Designing a minibinder against 6-carboxytetrahydropterin synthase

How do you hold on to a protein by the edge of a β-strand? Backbone hydrogen bonds can pair one strand with another, but almost any sequence offers those, so side chains must supply the specificity. Our target, 6-carboxytetrahydropterin synthase, presents such an edge, with glycine-rich surface, a nearby helix and scattered charges around it.

The target sequence is: MEIHINGGANNIRFSAAHFIPNIEKCSRLHGHDYSVDLTLNGEMVEGVLIDYGIIKKEIRDIIDPIDHKVIVPARDRYSVHKVENGVCTVNFRQKEYQFPERDVFFLDSDMSSSENLSQYFFTMLSERIRKHRNIKFLTVVVYEGPGQGAKSEGGIDQ

The starting binder is: GEEHPFTQTIWTKDRERAIRKALYHHERRPNAAVRLTREAEDFFVVRVVMGEVRSLEIDPRVFEQ

Predicted complex (target, then binder):
Amino acid sequence: MEIHINGGANNIRFSAAHFIPNIEKCSRLHGHDYSVDLTLNGEMVEGVLIDYGIIKKEIRDIIDPIDHKVIVPARDRYSVHKVENGVCTVNFRQKEYQFPERDVFFLDSDMSSSENLSQYFFTMLSERIRKHRNIKFLTVVVYEGPGQGAKSEGGIDQ
Amino acid sequence: GEEHPFTQTIWTKDRERAIRKALYHHERRPNAAVRLTREAEDFFVVRVVMGEVRSLEIDPRVFEQ
Repeated sequence: MEIHINGGANNIRFSAAHFIPNIEKCSRLHGHDYSVDLTLNGEMVEGVLIDYGIIKKEIRDIIDPIDHKVIVPARDRYSVHKVENGVCTVNFRQKEYQFPERDVFFLDSDMSSSENLSQYFFTMLSERIRKHRNIKFLTVVVYEGPGQGAKSEGGIDQ
Repeated sequence: GEEHPFTQTIWTKDRERAIRKALYHHERRPNAAVRLTREAEDFFVVRVVMGEVRSLEIDPRVFEQ
């Protein structure tokens, strides 16, 4: 049994800015309008896989803190960050950015590409829904615009 | 959930971006099979399958005009 939630149709969207240190044009600060699609697979319980309202709330609670933020990788591998006096400073490739700390979302990753986001959403959502033991498999798709995106999918540990 | 399979699929219209993504995931993932394919003239897909013997496979069509 499968449920699909279309992010565009259900307003599961956010806007954010980021940079990708290792890619020429994408290393410049830029932004996307992201949308997130979900697919859940599992066994029905009393004729229901999961309440749509529950799953929509869980994913919105994960993405809302990222909306209108600059995404900065929290793991200093390809870029290095420091927060001091309410300012986040980011350095890579002889470049420096400074942002107000409250305008930044620190992503638990070493990069902020769509596959890093889809993996983050997969991990966070899996943790929130694993109590629904009938849900066995989760697919998260992050769209960052025409012709580009990433999918993360796997089983949910119970 | 570490015992469950985990797969990432990344698509782009940019050949160079696709190549760099494939190399990035091959470098950072010790237990993943990485495959880069060309699904159409300007449509490239990187698939990363965790829990496999580490490998990198690039479809020769990726380098065609």

All structures and changes in binding here are computed, and none has been checked by experiment.

At the start, binder residues 7 to 11 pair with target residues 149 to 153, while a binder helix reaches toward the target's Glu115. Every mutation is in the binder, and each variant is built from, and compared with, the best design so far.

1. Phe6Leu + Thr7Val is predicted to strengthen binding. In the binder's loop, leucine meets the same target residues as phenylalanine did: Gln119, Phe122 and Ser152. Valine keeps the backbone hydrogen bond to target Glu153, and binder His4 replaces Pro5 as the backbone partner of target Gly155. Valine's liking for strands may help, but we cannot apportion the credit. Both mutations are carried forward.

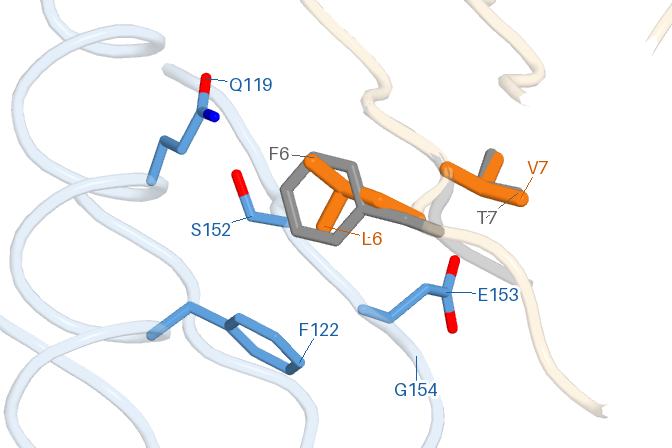
Phe6Leu + Thr7Val near target Gln119, Phe122, Ser152 and Glu153, with old side chains in gray, new ones in orange and target residues in blue. Each close-up shows one of several predicted models, with close polar atoms joined by dashes; only those that persist from model to model count as bonds in the text.

2. Trp11Phe is predicted to be beneficial. The smaller ring on the pairing strand gives up target Lys151 but still covers Val141, Tyr143 and Gly147 through Ala150, and the backbone bond to Gly149 survives. Glycines leave backbone exposed for a flat ring to lie on, and phenylalanine may fit that space more neatly. Elsewhere, binder Glu3 gains contacts while His4 and Leu6 lose some. We keep Phe11.

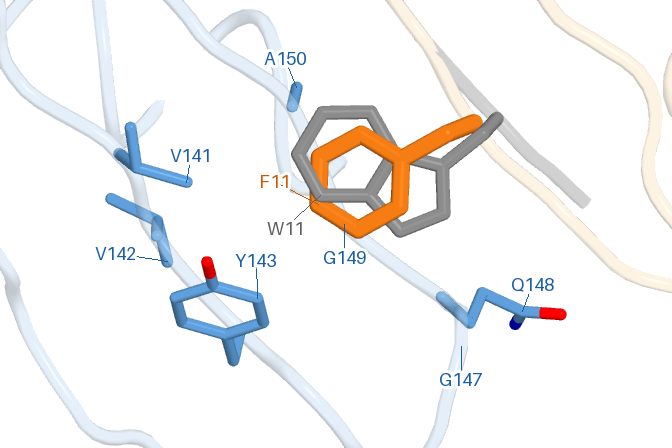
Trp11Phe beside target Val141, Tyr143 and Gly147 through Ala150.

3. Val7Ala + Arg17Leu is predicted to be neutral. Alanine keeps the backbone bond to target Glu153 but no longer rests against that residue. In the binder's helix, leucine trades a salt bridge with target Glu144 and contact with Gln148 for contact with target Ile23. Binder Arg47 also gains a salt bridge to Glu153, so gains may offset losses. Neither mutation is kept.

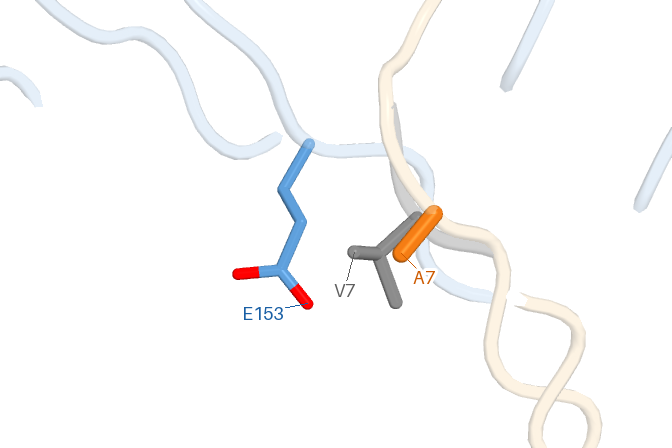
Val7Ala next to target Glu153.

4. With Glu3Arg + Phe11Leu, binding is predicted to weaken sharply. Arginine loses the loop contacts that glutamate made, including a salt bridge to target Arg130. Leucine retains the backbone bond to target Gly149 but none of the ring's packing, suggesting that greasiness alone is insufficient here. Either loss could contribute, and we discard the pair.

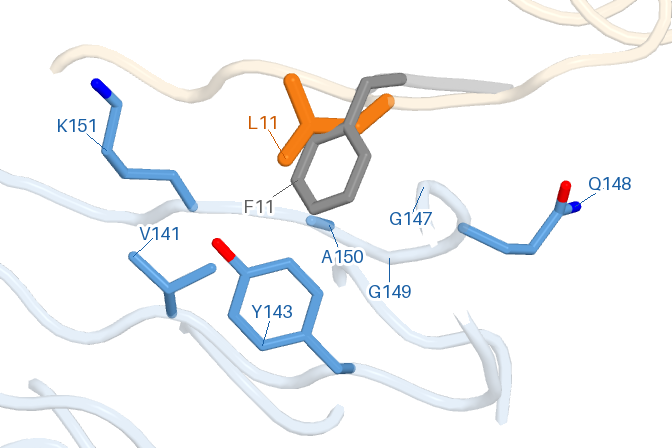
Phe11Leu near target Val141, Tyr143 and Gly147 through Lys151.

5. Met50Pro + Gly51Ala + Phe63Leu is predicted to strengthen binding. None of these positions, in the binder's third strand and loops, touches the target consistently before or after. Binder Leu6 gains contact with target Gln119 and Phe122, while Glu3 loses its hold around Arg130. Proline and alanine may stiffen the binder, but the contacts offer no clear explanation. All three go forward.

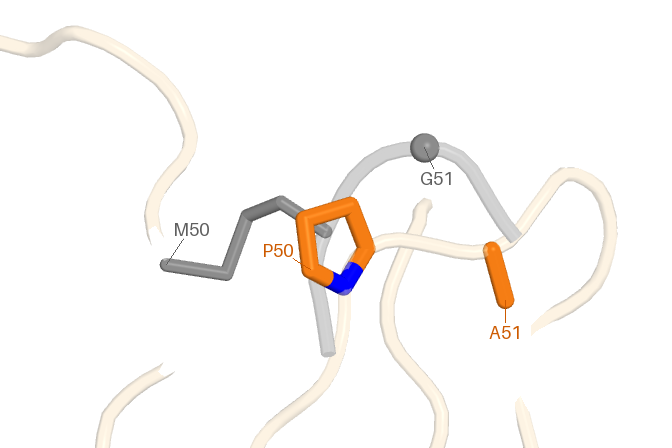
Met50Pro + Gly51Ala, with no target residue close enough to draw.

6. Thr9Asp + Lys13Tyr is predicted to be deleterious. On the pairing strand, aspartate keeps threonine's contacts with target Lys151 and adds a salt bridge. Tyrosine settles against target Gly147, which the loop lysine only grazed. Why the loss? Perhaps aspartate suits a strand poorly, or binder Arg47, now close to Lys151, is repelled by it. We drop both.

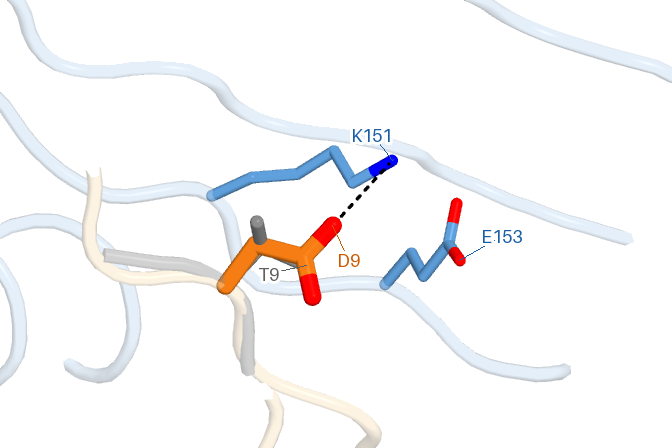
Thr9Asp beside target Lys151 and Glu153.

7. Lys21Gln + Tyr24Ser + His25Leu, all in the binder's helix, is predicted to weaken binding. Lys21 made a salt bridge and His25 a hydrogen bond to target Glu115, which their replacements merely brush. Position 24 switches its hydrogen bond from target Tyr78 to target Asn22. Depriving a carboxylate of these partners is a plausible cost, though no single mutation can be blamed. The original residues stay.

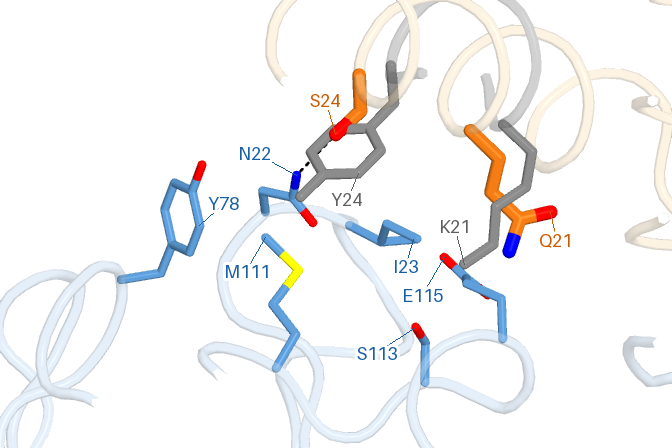
Lys21Gln + Tyr24Ser near target Asn22, Ile23, Tyr78 and Glu115.

8. For Thr12Asn, the prediction is weaker binding. Threonine, at the end of the pairing strand, both hydrogen-bonds to and nestles against target Gln148. Asparagine only skims Gly147 and Gln148, and binder Arg17 loses its Gln148 contact too. Threonine's short, branched shape probably matters as well as its polarity, and we retain it.

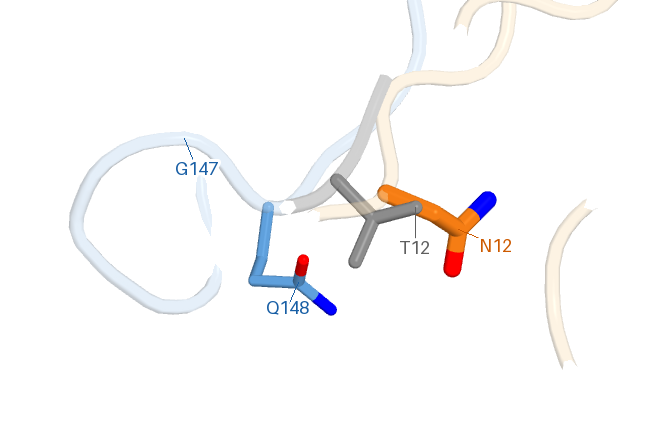
Thr12Asn beside target Gly147 and Gln148.

9. Phe11Arg is predicted to be strongly deleterious. The backbone bond to target Gly149 remains, but the ring's packing disappears, and binder Thr12 and Arg17 no longer lean on target Gln148. A flexible, charged chain seems a poor cover for this patch. Phe11 stays.

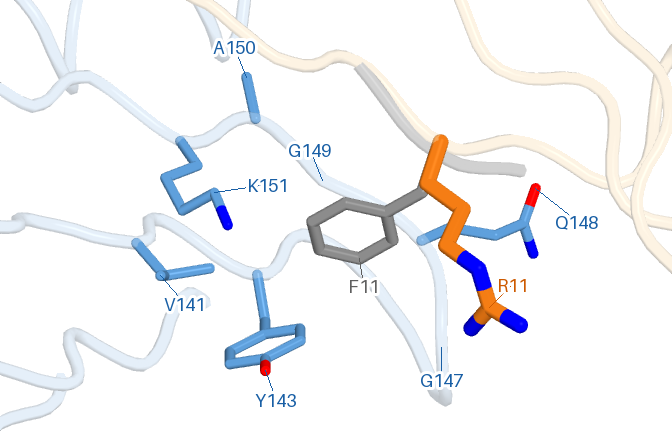
Phe11Arg near target Val141, Tyr143 and Gly147 through Lys151.

10. Glu2Asp + Leu6Ile + Arg47Lys is predicted to leave binding about the same. Isoleucine still meets target Phe122, exchanging Gln119 for Ser152, so this loop position appears to accept either branched shape. Asp2 makes a faint new contact with target Asp157, and position 47 stays clear of the target. None is adopted.

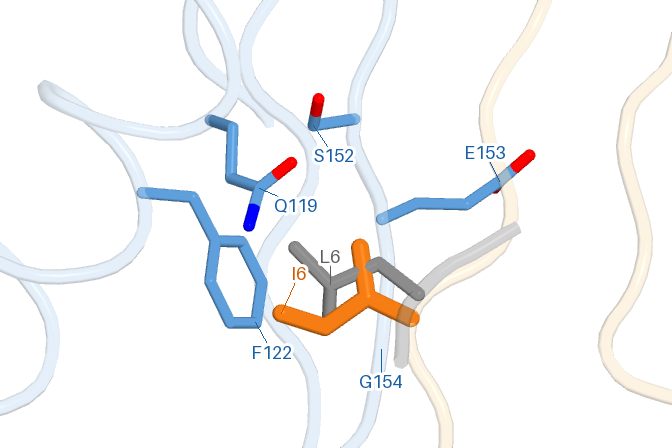
Leu6Ile near target Gln119, Phe122 and Ser152.

11. His4Val + Phe11Arg is predicted to weaken binding greatly. Valine touches target Gly155, whereas the loop histidine had no lasting contact. Arginine keeps the Gly149 bond and adds one to the backbone of target Gly147, but the ring's packing is gone. Since Phe11Arg alone fares similarly, it probably accounts for the loss. We set the variant aside.

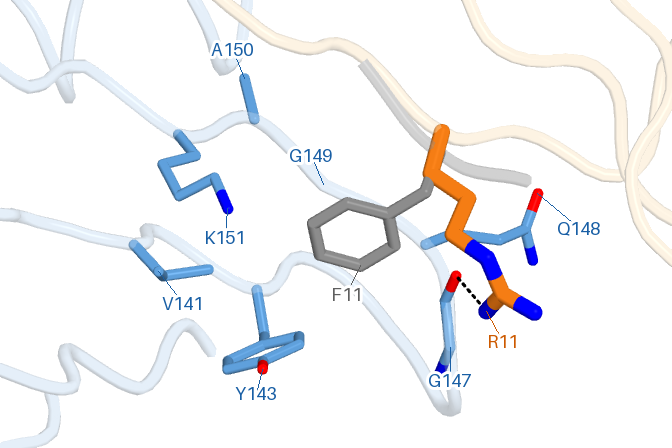
Phe11Arg beside target Tyr143, Gly147 and Gly149.

12. Glu2Asp + Arg17Tyr is predicted to be neutral. Tyrosine preserves the contact with target Gln148 but forfeits the salt bridge to Glu144, while Asp2 just grazes target Arg75 and Gln119. As in variant 3, that salt bridge looks dispensable. The best design so far stands.

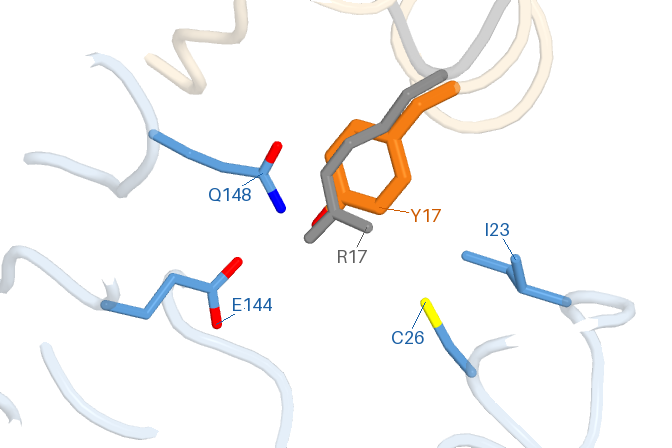
Arg17Tyr near target Ile23, Glu144 and Gln148.

13. Phe11Ala brings a large predicted weakening of binding. A methyl group cannot span the target surface from Val141 and Tyr143 to Ala150, and only the backbone bond to Gly149 is left. Binder Thr12, Arg17 and Phe43 also lose packing nearby, suggesting that the ring helps seat its neighbors. We keep phenylalanine.

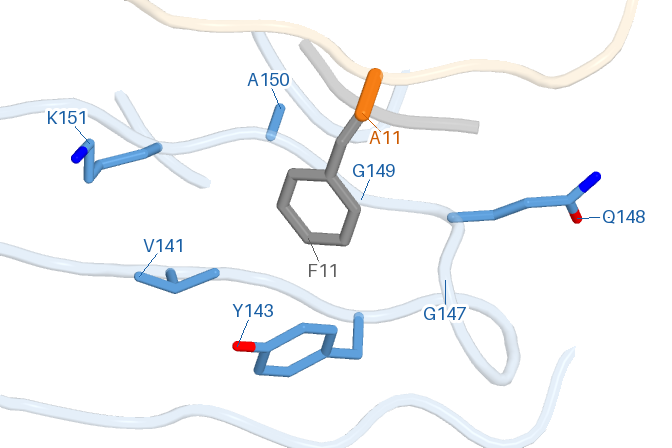
Phe11Ala near target Val141, Tyr143 and Gly147 through Lys151.

14. Phe11Arg + Tyr24Arg + His25Leu is predicted to be severely deleterious. It removes the ring together with the binder side chains that hydrogen-bonded to target Tyr78 and, from position 25, Glu115. The binder cannot be placed reliably, so we cannot describe new contacts. The variant is dropped.

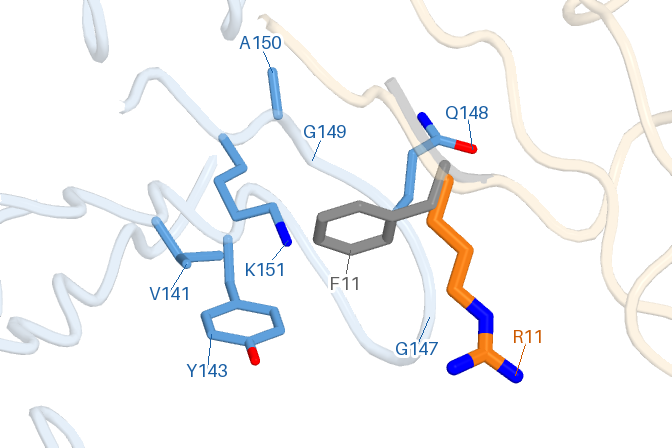
Phe11Arg, with the variant laid onto the earlier design's pose, near target Val141, Tyr143 and Gly149.

15. Glu2Gln is predicted to make little difference to binding. Glutamate in this terminal loop had no persistent target contact, and glutamine only brushes target Thr123. The charge here seems unimportant, and we leave Glu2 in place.

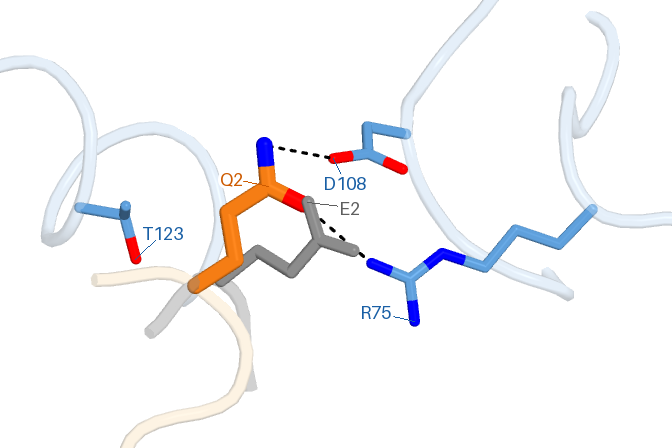
Glu2Gln with target Arg75, Asp108 and Thr123.

16. Glu2Gln + Glu3Gly is predicted to be neutral. Neither glutamate engaged the target consistently, and the replacements make only glancing contacts, Gln2 with target Asp157 and Gly3 with Gly155 and Asp157. This end of the binder is probably loose. Neither mutation is kept.

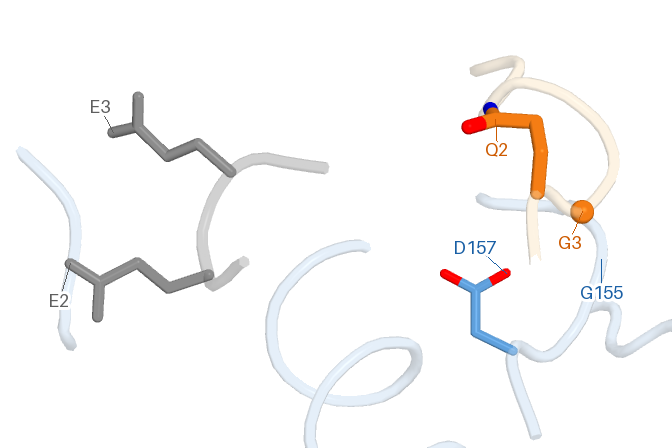
Glu2Gln + Glu3Gly near target Gly155 and Asp157, with the old binder laid onto the new pose.

The best design overall is variant 5, carrying Phe6Leu + Thr7Val + Trp11Phe + Met50Pro + Gly51Ala + Phe63Leu. It is predicted to bind far more strongly than the starting design, with a confidently modelled interface.

Its sequence is: GEEHPLVQTIFTKDRERAIRKALYHHERRPNAAVRLTREAEDFFVVRVVPAEVRSLEIDPRVLEQ

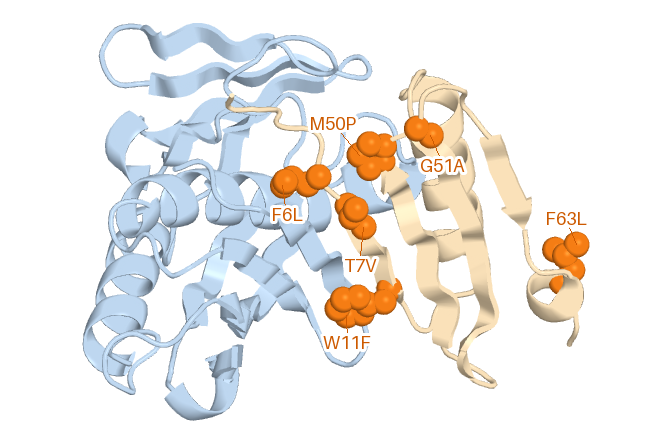
The final complex, with the target in pale blue, the binder in pale orange and side chains that differ from the start as orange spheres.

So what does this target want? The predictions favor a binder strand paired with target Gly149, Lys151 and Glu153, and above all a flat aromatic ring at binder position 11. Phenylalanine is preferred to tryptophan there, and every variant with leucine, arginine or alanine fares far worse. They also favor threonine at position 12 for target Gln148, a hydrophobic side chain at 6 for target Phe122, and, on evidence from combined mutations, a cation at 21 and a hydrogen-bond donor at 25 for target Glu115. Binder Gln8, Ile10 and Tyr24 also sit in the interface, but their individual worth is untested.

Binder positions 2 and 17 look tolerant. The predictions argue against removing the ring, putting asparagine at 12, stripping Glu115 of its partners, or assuming that an extra salt bridge, like the one from Asp9, guarantees a gain.